Side-chain replacements in a nanobody against FliS

The target is the flagellar export chaperone FliS from Desulfuribacillus alkaliarsenatis.

Target sequence: MKPEEITLLLYQALTKNIEDSIQAIKRKDFGKANQKLQRSNEIVERLGVGINYEAGVIADQLHVLYNYMSDKLFQANVRKDIETCEEVLKITNRIADGWIQSMASHKSGSKLNQAIKKKSSYEEQLDFNMENDKAGYKKSI

Starting nanobody, numbered sequentially along the chain: QVQLVESGGALVQPGGSLRLSCAASGFSFKVAIYRWYRQAPGKEREWVAGMITFIGLISYEDSVKGRFTISRDDARNTVYLQMNSLKPEDTAVYYCNVYDNGNYWGQGTQVTVSS

Computed backbone of the complex, before any changes:
């Protein structure tokens, strides 16, 4: 299995475990919620180990973001807080979307193309995309 | 050292507008996760707005949606909170927060909404 396919499977597993934890919290199954949130943190740790340090600023950005997600998952587990789980889920989905678009761009003949389009109402460019573009990645999105 | 300096807090009338600024230094502005919190007298500090610039994610607490806007100026390493249609319940000390492998806080700026 290619490294990029493994990463996408990790995002899918992370999404599933967070969703399962939300459902467990709603039905007050706190043992299951604990299990799913602990598993979610293990997946985030594995994503962190897989960071490509050659990326420079990208690696730093991913490191900070994964640590943020890990801290939030720990907080969500301690408090059994659905809102915090949902925050991490939004972040995960946004990263996964960017990863899928990058793979699609590569498959369509783009060189080193990493394009993450903002989906929020705020039009500010992602630092990740801006830094990759300046480091030799395509600027257009 | 990460340093955050809030400014722009003032006394304003209900319905008025105010722009808070958070000047940031000592970290990579490109990586940062920015949040605004507020604390009213006798209450716990509560989250108001957040921005994760790396993935372009912006979110707001329900009571401020449509009235408050978080934004960033890369050239000045500054994060803003534009507050419109201010209400007396918005009265609080407003804190800038940056997450960069740990939480960093400013000293706060007082916003008072009163007739």

Every structure and binding outcome here comes from computation, and none was measured.

The predicted effect of Thr53Ile + Tyr99Glu on the starting nanobody was much weaker binding, and no reliable complex emerged. The binder's Thr53, in CDR2, had no consistent contact, but its Tyr99, in CDR3, lay against target Val64, Asn67, Tyr68 and Asp71 and hydrogen-bonded to Asp71 and the Asn67 backbone. Swapping that ring for a negative charge beside Asp71 was the more plausible cause, although the replacements were not separated. The starting design remained the reference, meaning the best so far and the parent of the next design.

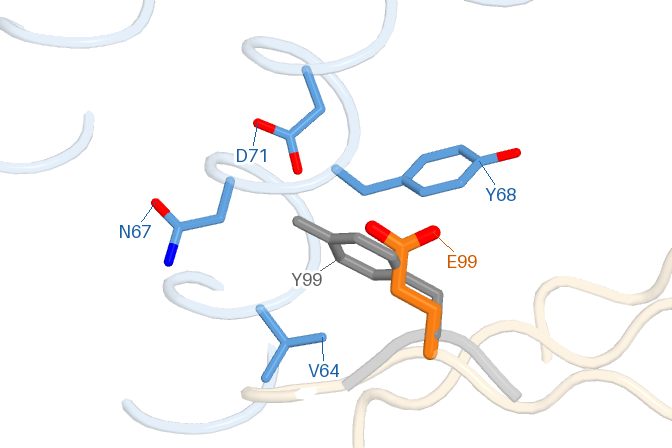
Tyr99Glu overlaid on the earlier pose, with the old side chain gray, the new one orange, and target Val64, Asn67, Tyr68 and Asp71 blue. Here and below, any dashes link polar atoms that lie close in one sampled model; a bond that most other predictions lack is treated as absent in the text.

For Asn101Glu, the computed verdict was strongly detrimental. The binder's Asn101, in CDR3, had hydrogen-bonded to target Asn67, and the variant could not be docked with confidence. Glutamate is longer, charged and unable to donate a hydrogen bond, any of which may have spoiled the pairing. Asn101 stayed.

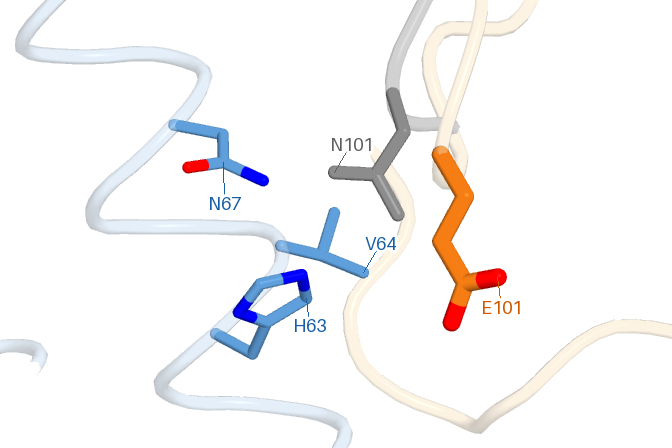
Asn101Glu overlaid on the earlier pose, near target His63, Val64 and Asn67.

Relative to the reference, Val31Phe made the nanobody a poorer predicted binder. Its Val31, in CDR1, had rested against target Gln61 and Val64. With phenylalanine there was no trustworthy pose to inspect, but the ring may have been too bulky for that spot. Valine was retained.

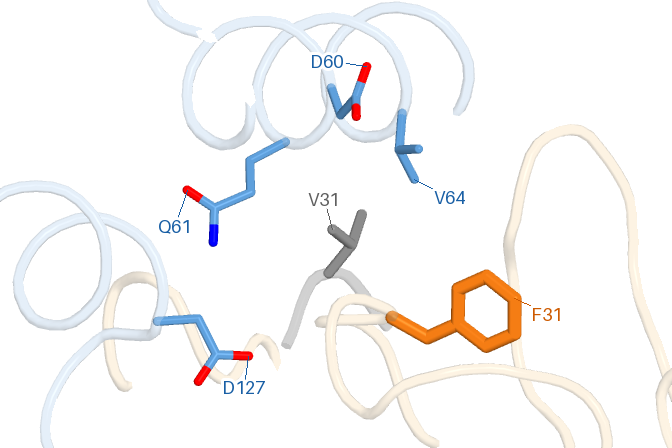
Val31Phe overlaid on the earlier pose, near target Asp60, Gln61 and Val64.

Thr53Asn gave essentially no change in predicted binding. Neither side chain at this CDR2 position held a consistent contact, so an exchange of small polar residues probably mattered little. The binder shifted and its Phe54 reached target Ile58, without a net benefit. The replacement was not kept.

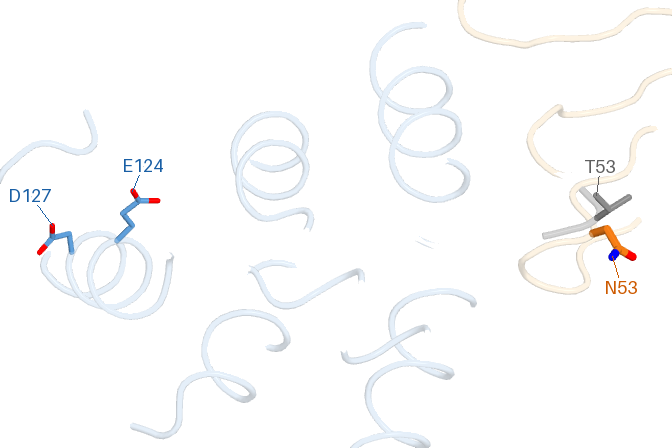
Thr53Asn with target Glu124 and Asp127.

Checked in silico, Ala32Ser + Arg35Lys looked like an upgrade. In the binder's CDR1, Ala32 had made no lasting contact, whereas Ser32 grazed target Gln61. Arg35 had merely sat near the like-charged target Lys72; Lys35 did too, but also lay against target Tyr68 and hydrogen-bonded to it. As the pose adjusted, binder Phe54 gained target Ile58 and binder Val31 lost target Val64. The Tyr68 contact was a plausible source of the gain, but neither replacement was tested alone. Both entered the reference.

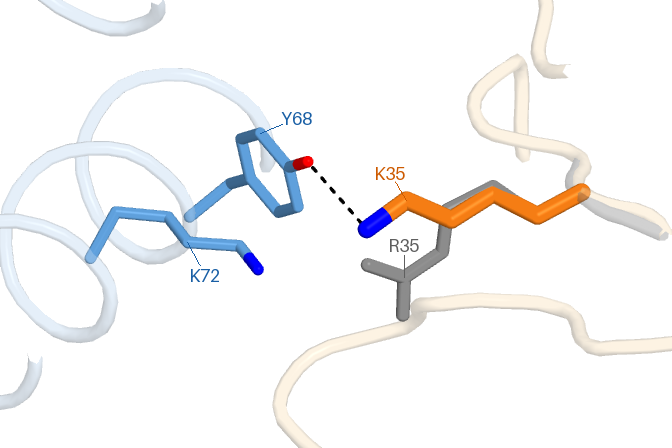
Arg35Lys with target Tyr68 and Lys72, the old binder overlaid on the new pose.

When modelled, Ile55Val + Asn101Glu hurt binding. The binder's Ile55, in CDR2, had touched target Leu65, Ile91 and Arg94. In a different pose, the shorter valine touched Arg94 and Ile116 and made a backbone hydrogen bond to Arg94, while binder position 101 traded its hydrogen bond with target Asn67 for one with His63. Leaving hydrophobic Leu65 and Ile91 was probably costly, but Asn101Glu had already done poorly alone, so valine could not be singled out. Both were dropped.

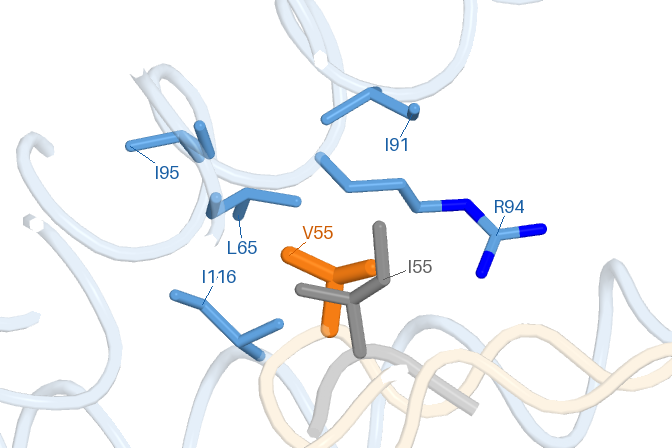
Ile55Val with target Leu65, Ile91, Arg94, Ile95 and Ile116.

The predicted effect of Phe54Leu was stronger binding. Phenylalanine at this CDR2 position had contacted target Ile58, Gln61, Leu62 and Leu65, and leucine kept only Gln61 and Leu62. However, the binder moved so that its Phe29 met target Asp60 and its Ser32 settled against Gln61. A smaller, more flexible hydrophobic side chain may have let the neighbouring loop seat better. This design became the reference.

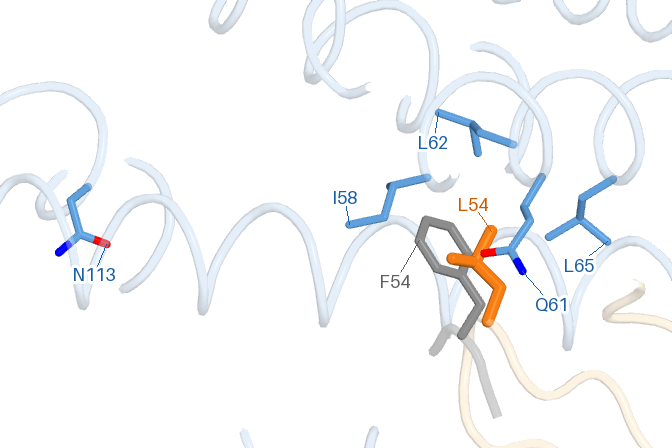
Phe54Leu with target Ile58, Gln61, Leu62 and Leu65.

The computed verdict on Tyr99Ser was heavily detrimental, with no dependable pose. The binder's tyrosine had covered target Val64, Asn67 and Tyr68, hydrogen-bonding to Asp71 and to the backbones of Asn67 and Tyr68. Serine also has a hydroxyl, but presumably could not match the ring's reach or surface. Tyr99 stayed.

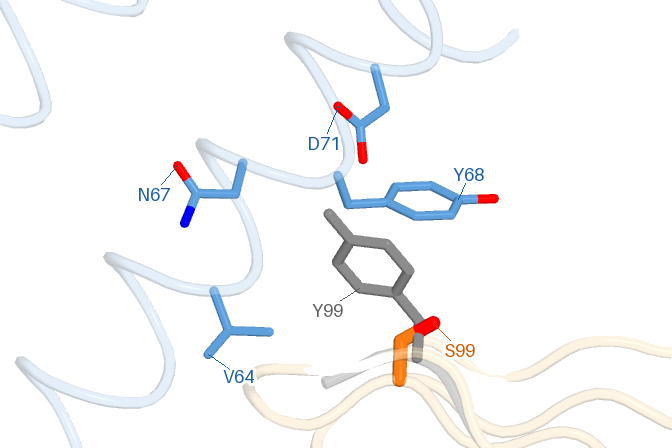
Tyr99Ser overlaid on the earlier pose, near target Val64, Asn67, Tyr68 and Asp71.

Compared with the reference, Phe29Leu made a poorer binder in the prediction. The binder's Phe29, in CDR1, had leaned on target Asp60, while leucine found no regular partner. The pose also moved, and binder Val31 took over from Ser32 against target Gln61. These modest changes did not establish a cause. The reference was unchanged.

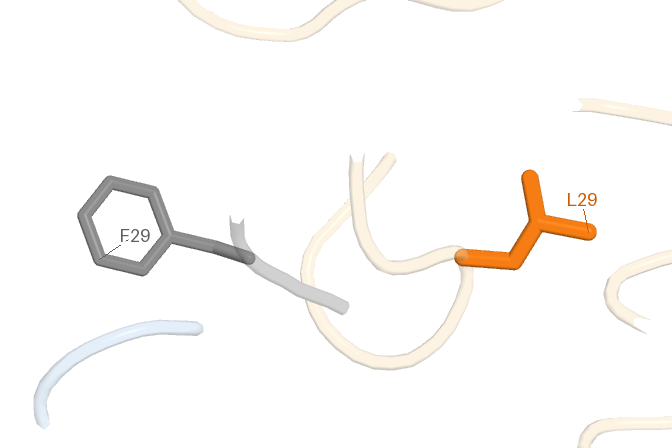
Phe29Leu with the old binder overlaid on the new pose and no target residue close enough to draw.

Ile33Ala gave a much worse predicted binder, and the complex could not be placed reliably. The binder's Ile33, in CDR1, had bridged target Leu65 and Tyr68. Cutting it back to a methyl group probably left a gap over that hydrophobic patch, so isoleucine was kept.

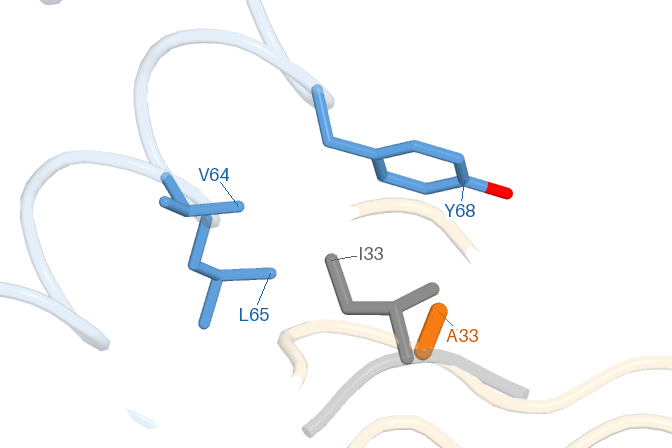
Ile33Ala overlaid on the earlier pose, near target Val64, Leu65 and Tyr68.

In silico, Gly56Ile looked like a wash. The binder's Gly56, in CDR2, had made a backbone hydrogen bond to target Arg94, whereas isoleucine only brushed that residue in a shifted pose. The position apparently tolerated bulk without profiting from it, and glycine stayed.

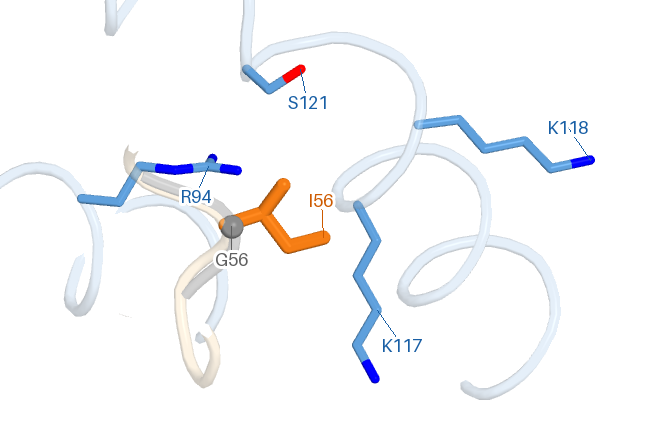
Gly56Ile with target Arg94, Lys117 and Lys118, the old binder overlaid on the new pose.

Evaluated computationally, Phe29Ser helped binding. The binder gave up its CDR1 contact with target Asp60, the pose shifted, and serine made no consistent contact of its own. Leucine had lost the same contact and fared worse, so the contacts did not explain the difference. A small polar residue may simply have suited this loop position better. Ser29 joined the reference.

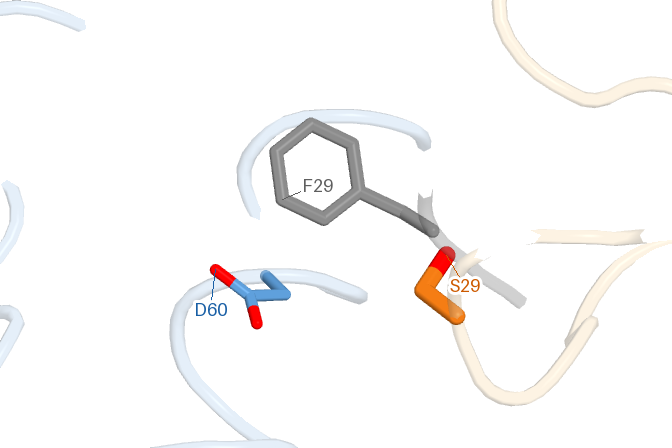
Phe29Ser with target Asp60.

The expected effect of Tyr99Lys + Asn101His was far weaker binding. Of the binder tyrosine's contacts and hydrogen bonds, lysine preserved only contact with target Tyr68. Histidine gave up the hydrogen bond to target Asn67 for one to Asp60, and touched Val64. In the shifted pose, binder Leu54 reached target Ile58, but binder Asp100 came near the like-charged target Asp60. The dismantled CDR3 network probably accounted for the loss, though the blame could not be divided. Neither replacement was kept.

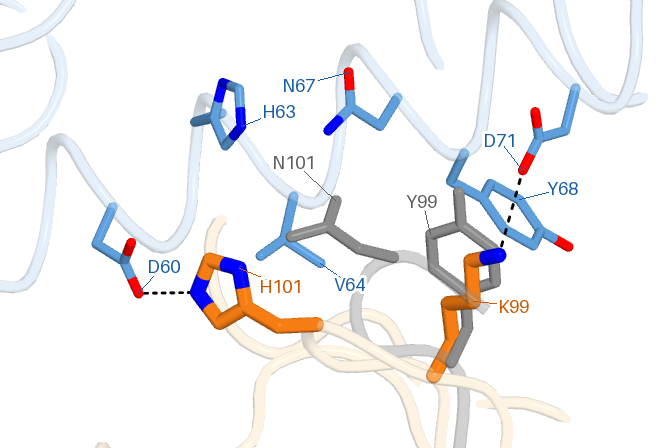
Tyr99Lys + Asn101His with target Asp60, Val64, Asn67, Tyr68 and Asp71.

For Ile55Asn, the computed verdict was severely detrimental, and no credible pose was found. The binder's Ile55 had nestled among target Leu65, Ile91 and Arg94, with a backbone hydrogen bond to Arg94. Asparagine is similar in size but polar, and burying its amide against hydrophobic residues would probably cost more than it returned. Isoleucine remained.

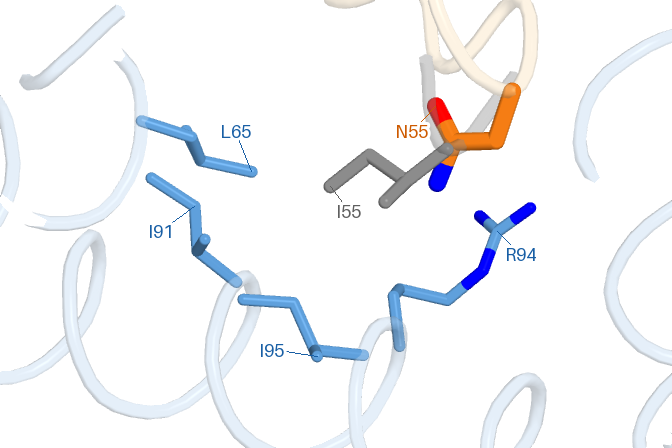
Ile55Asn overlaid on the earlier pose, near target Leu65, Ile91, Arg94 and Ile95.

Relative to the reference, Ser32Gln + Lys35Tyr made a much poorer predicted binder. Locally, both looked reasonable: the binder's Gln32 kept contact with target Gln61 and added a hydrogen bond to its backbone, while Tyr35 kept both interactions with target Tyr68 and removed the like charge near Lys72. But the pose moved, and although binder Leu54 gained target Ile58, binder Lys30 lost its contact with target Val57 and its backbone hydrogen bond to Gln61. One or both larger side chains may have displaced CDR1. The pair was discarded.

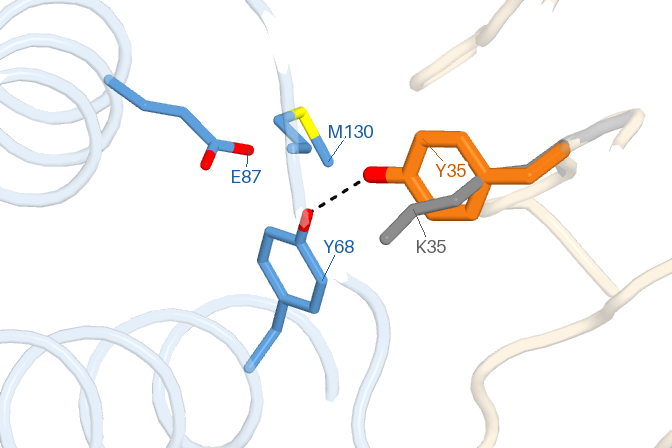
Lys35Tyr with target Tyr68, Glu87 and Met130, the old binder overlaid on the new pose.

Ser59Glu gave a better predicted binder. Serine at this CDR2 position had no regular partner, whereas glutamate lay against target Lys90 and formed a salt bridge with it. The pose also shifted, bringing binder Leu54 against target Ile58 and Leu112. The added length and complementary charge probably turned an idle position into a useful one. This design became the reference.

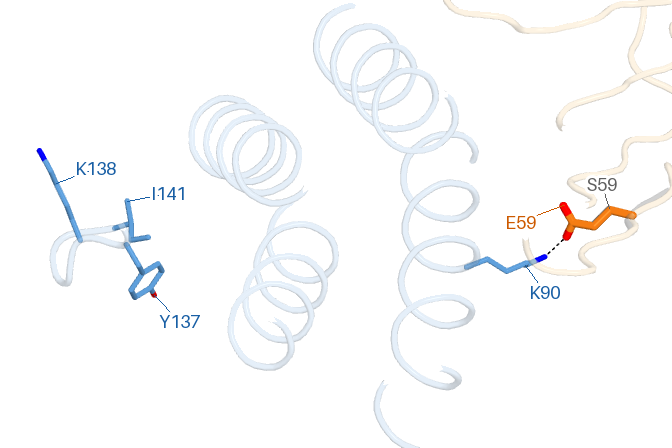
Ser59Glu with target Lys90, Tyr137, Lys138 and Ile141.

Checked in silico, Tyr99Gly looked like a downgrade. The binder's tyrosine had spanned target Val64, Asn67, Tyr68 and Asp71, while glycine only skimmed Tyr68. Also lost were the hydrogen bonds from binder Lys30 to target Gln61 and from binder Asn101 to target Asn67, along with Lys35's packing against Tyr68. Binder Lys35 instead formed a salt bridge with target Glu87, and binder Asp100 touched target Val64, which may have softened the loss. Tyr99 was retained.

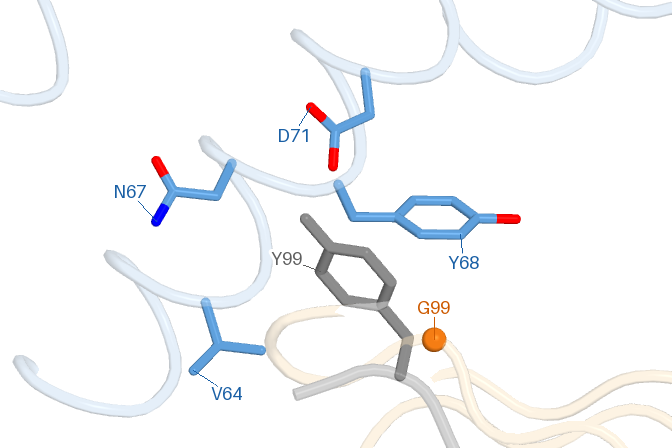
Tyr99Gly with target Val64, Asn67, Tyr68 and Asp71.

The best design overall carried Phe29Ser + Ala32Ser + Arg35Lys + Phe54Leu + Ser59Glu. It had a confidently modelled interface and was predicted to bind far better than the starting nanobody.

Its sequence: QVQLVESGGALVQPGGSLRLSCAASGFSSKVSIYKWYRQAPGKEREWVAGMITLIGLIEYEDSVKGRFTISRDDARNTVYLQMNSLKPEDTAVYYCNVYDNGNYWGQGTQVTVSS

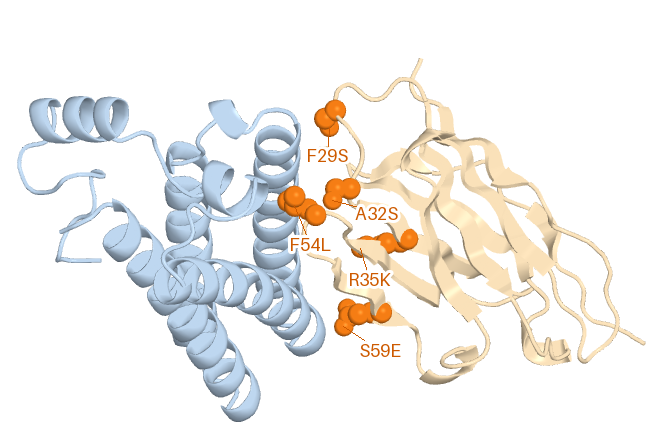
The whole final complex, with the target pale blue, the binder pale orange and the side chains that differ from the start as orange spheres.

The predictions favored a binder that covered the target's helical hydrophobic surface with aliphatic side chains: Ile33 on target Leu65 and Tyr68, Ile52 and Ile55 on target Leu65 and Ile91, and Leu54, in preference to phenylalanine, among target Ile58, Gln61, Leu62, Leu65 and Leu112. Beside these, they favored binder Tyr99, which supplied both a ring and hydrogen bonds along target Val64, Asn67, Tyr68 and Asp71, with binder Asn101 paired to target Asn67. Every design that replaced either residue fared worse.

Around that core, the predictions favored an acidic residue at binder position 59 facing target Lys90, and the combination of binder Ser32 and Lys35 against target Gln61 and Tyr68. Serine did best of the residues tried at binder position 29, for reasons the contacts left open, while positions 53 and 56 were indifferent to the replacements tried alone. The changes to avoid, by these calculations, were trimming binder Ile33, making position 55 polar, giving up Tyr99, putting glutamate at 101, and adding bulk to CDR1 at 31 or at 32 and 35 together.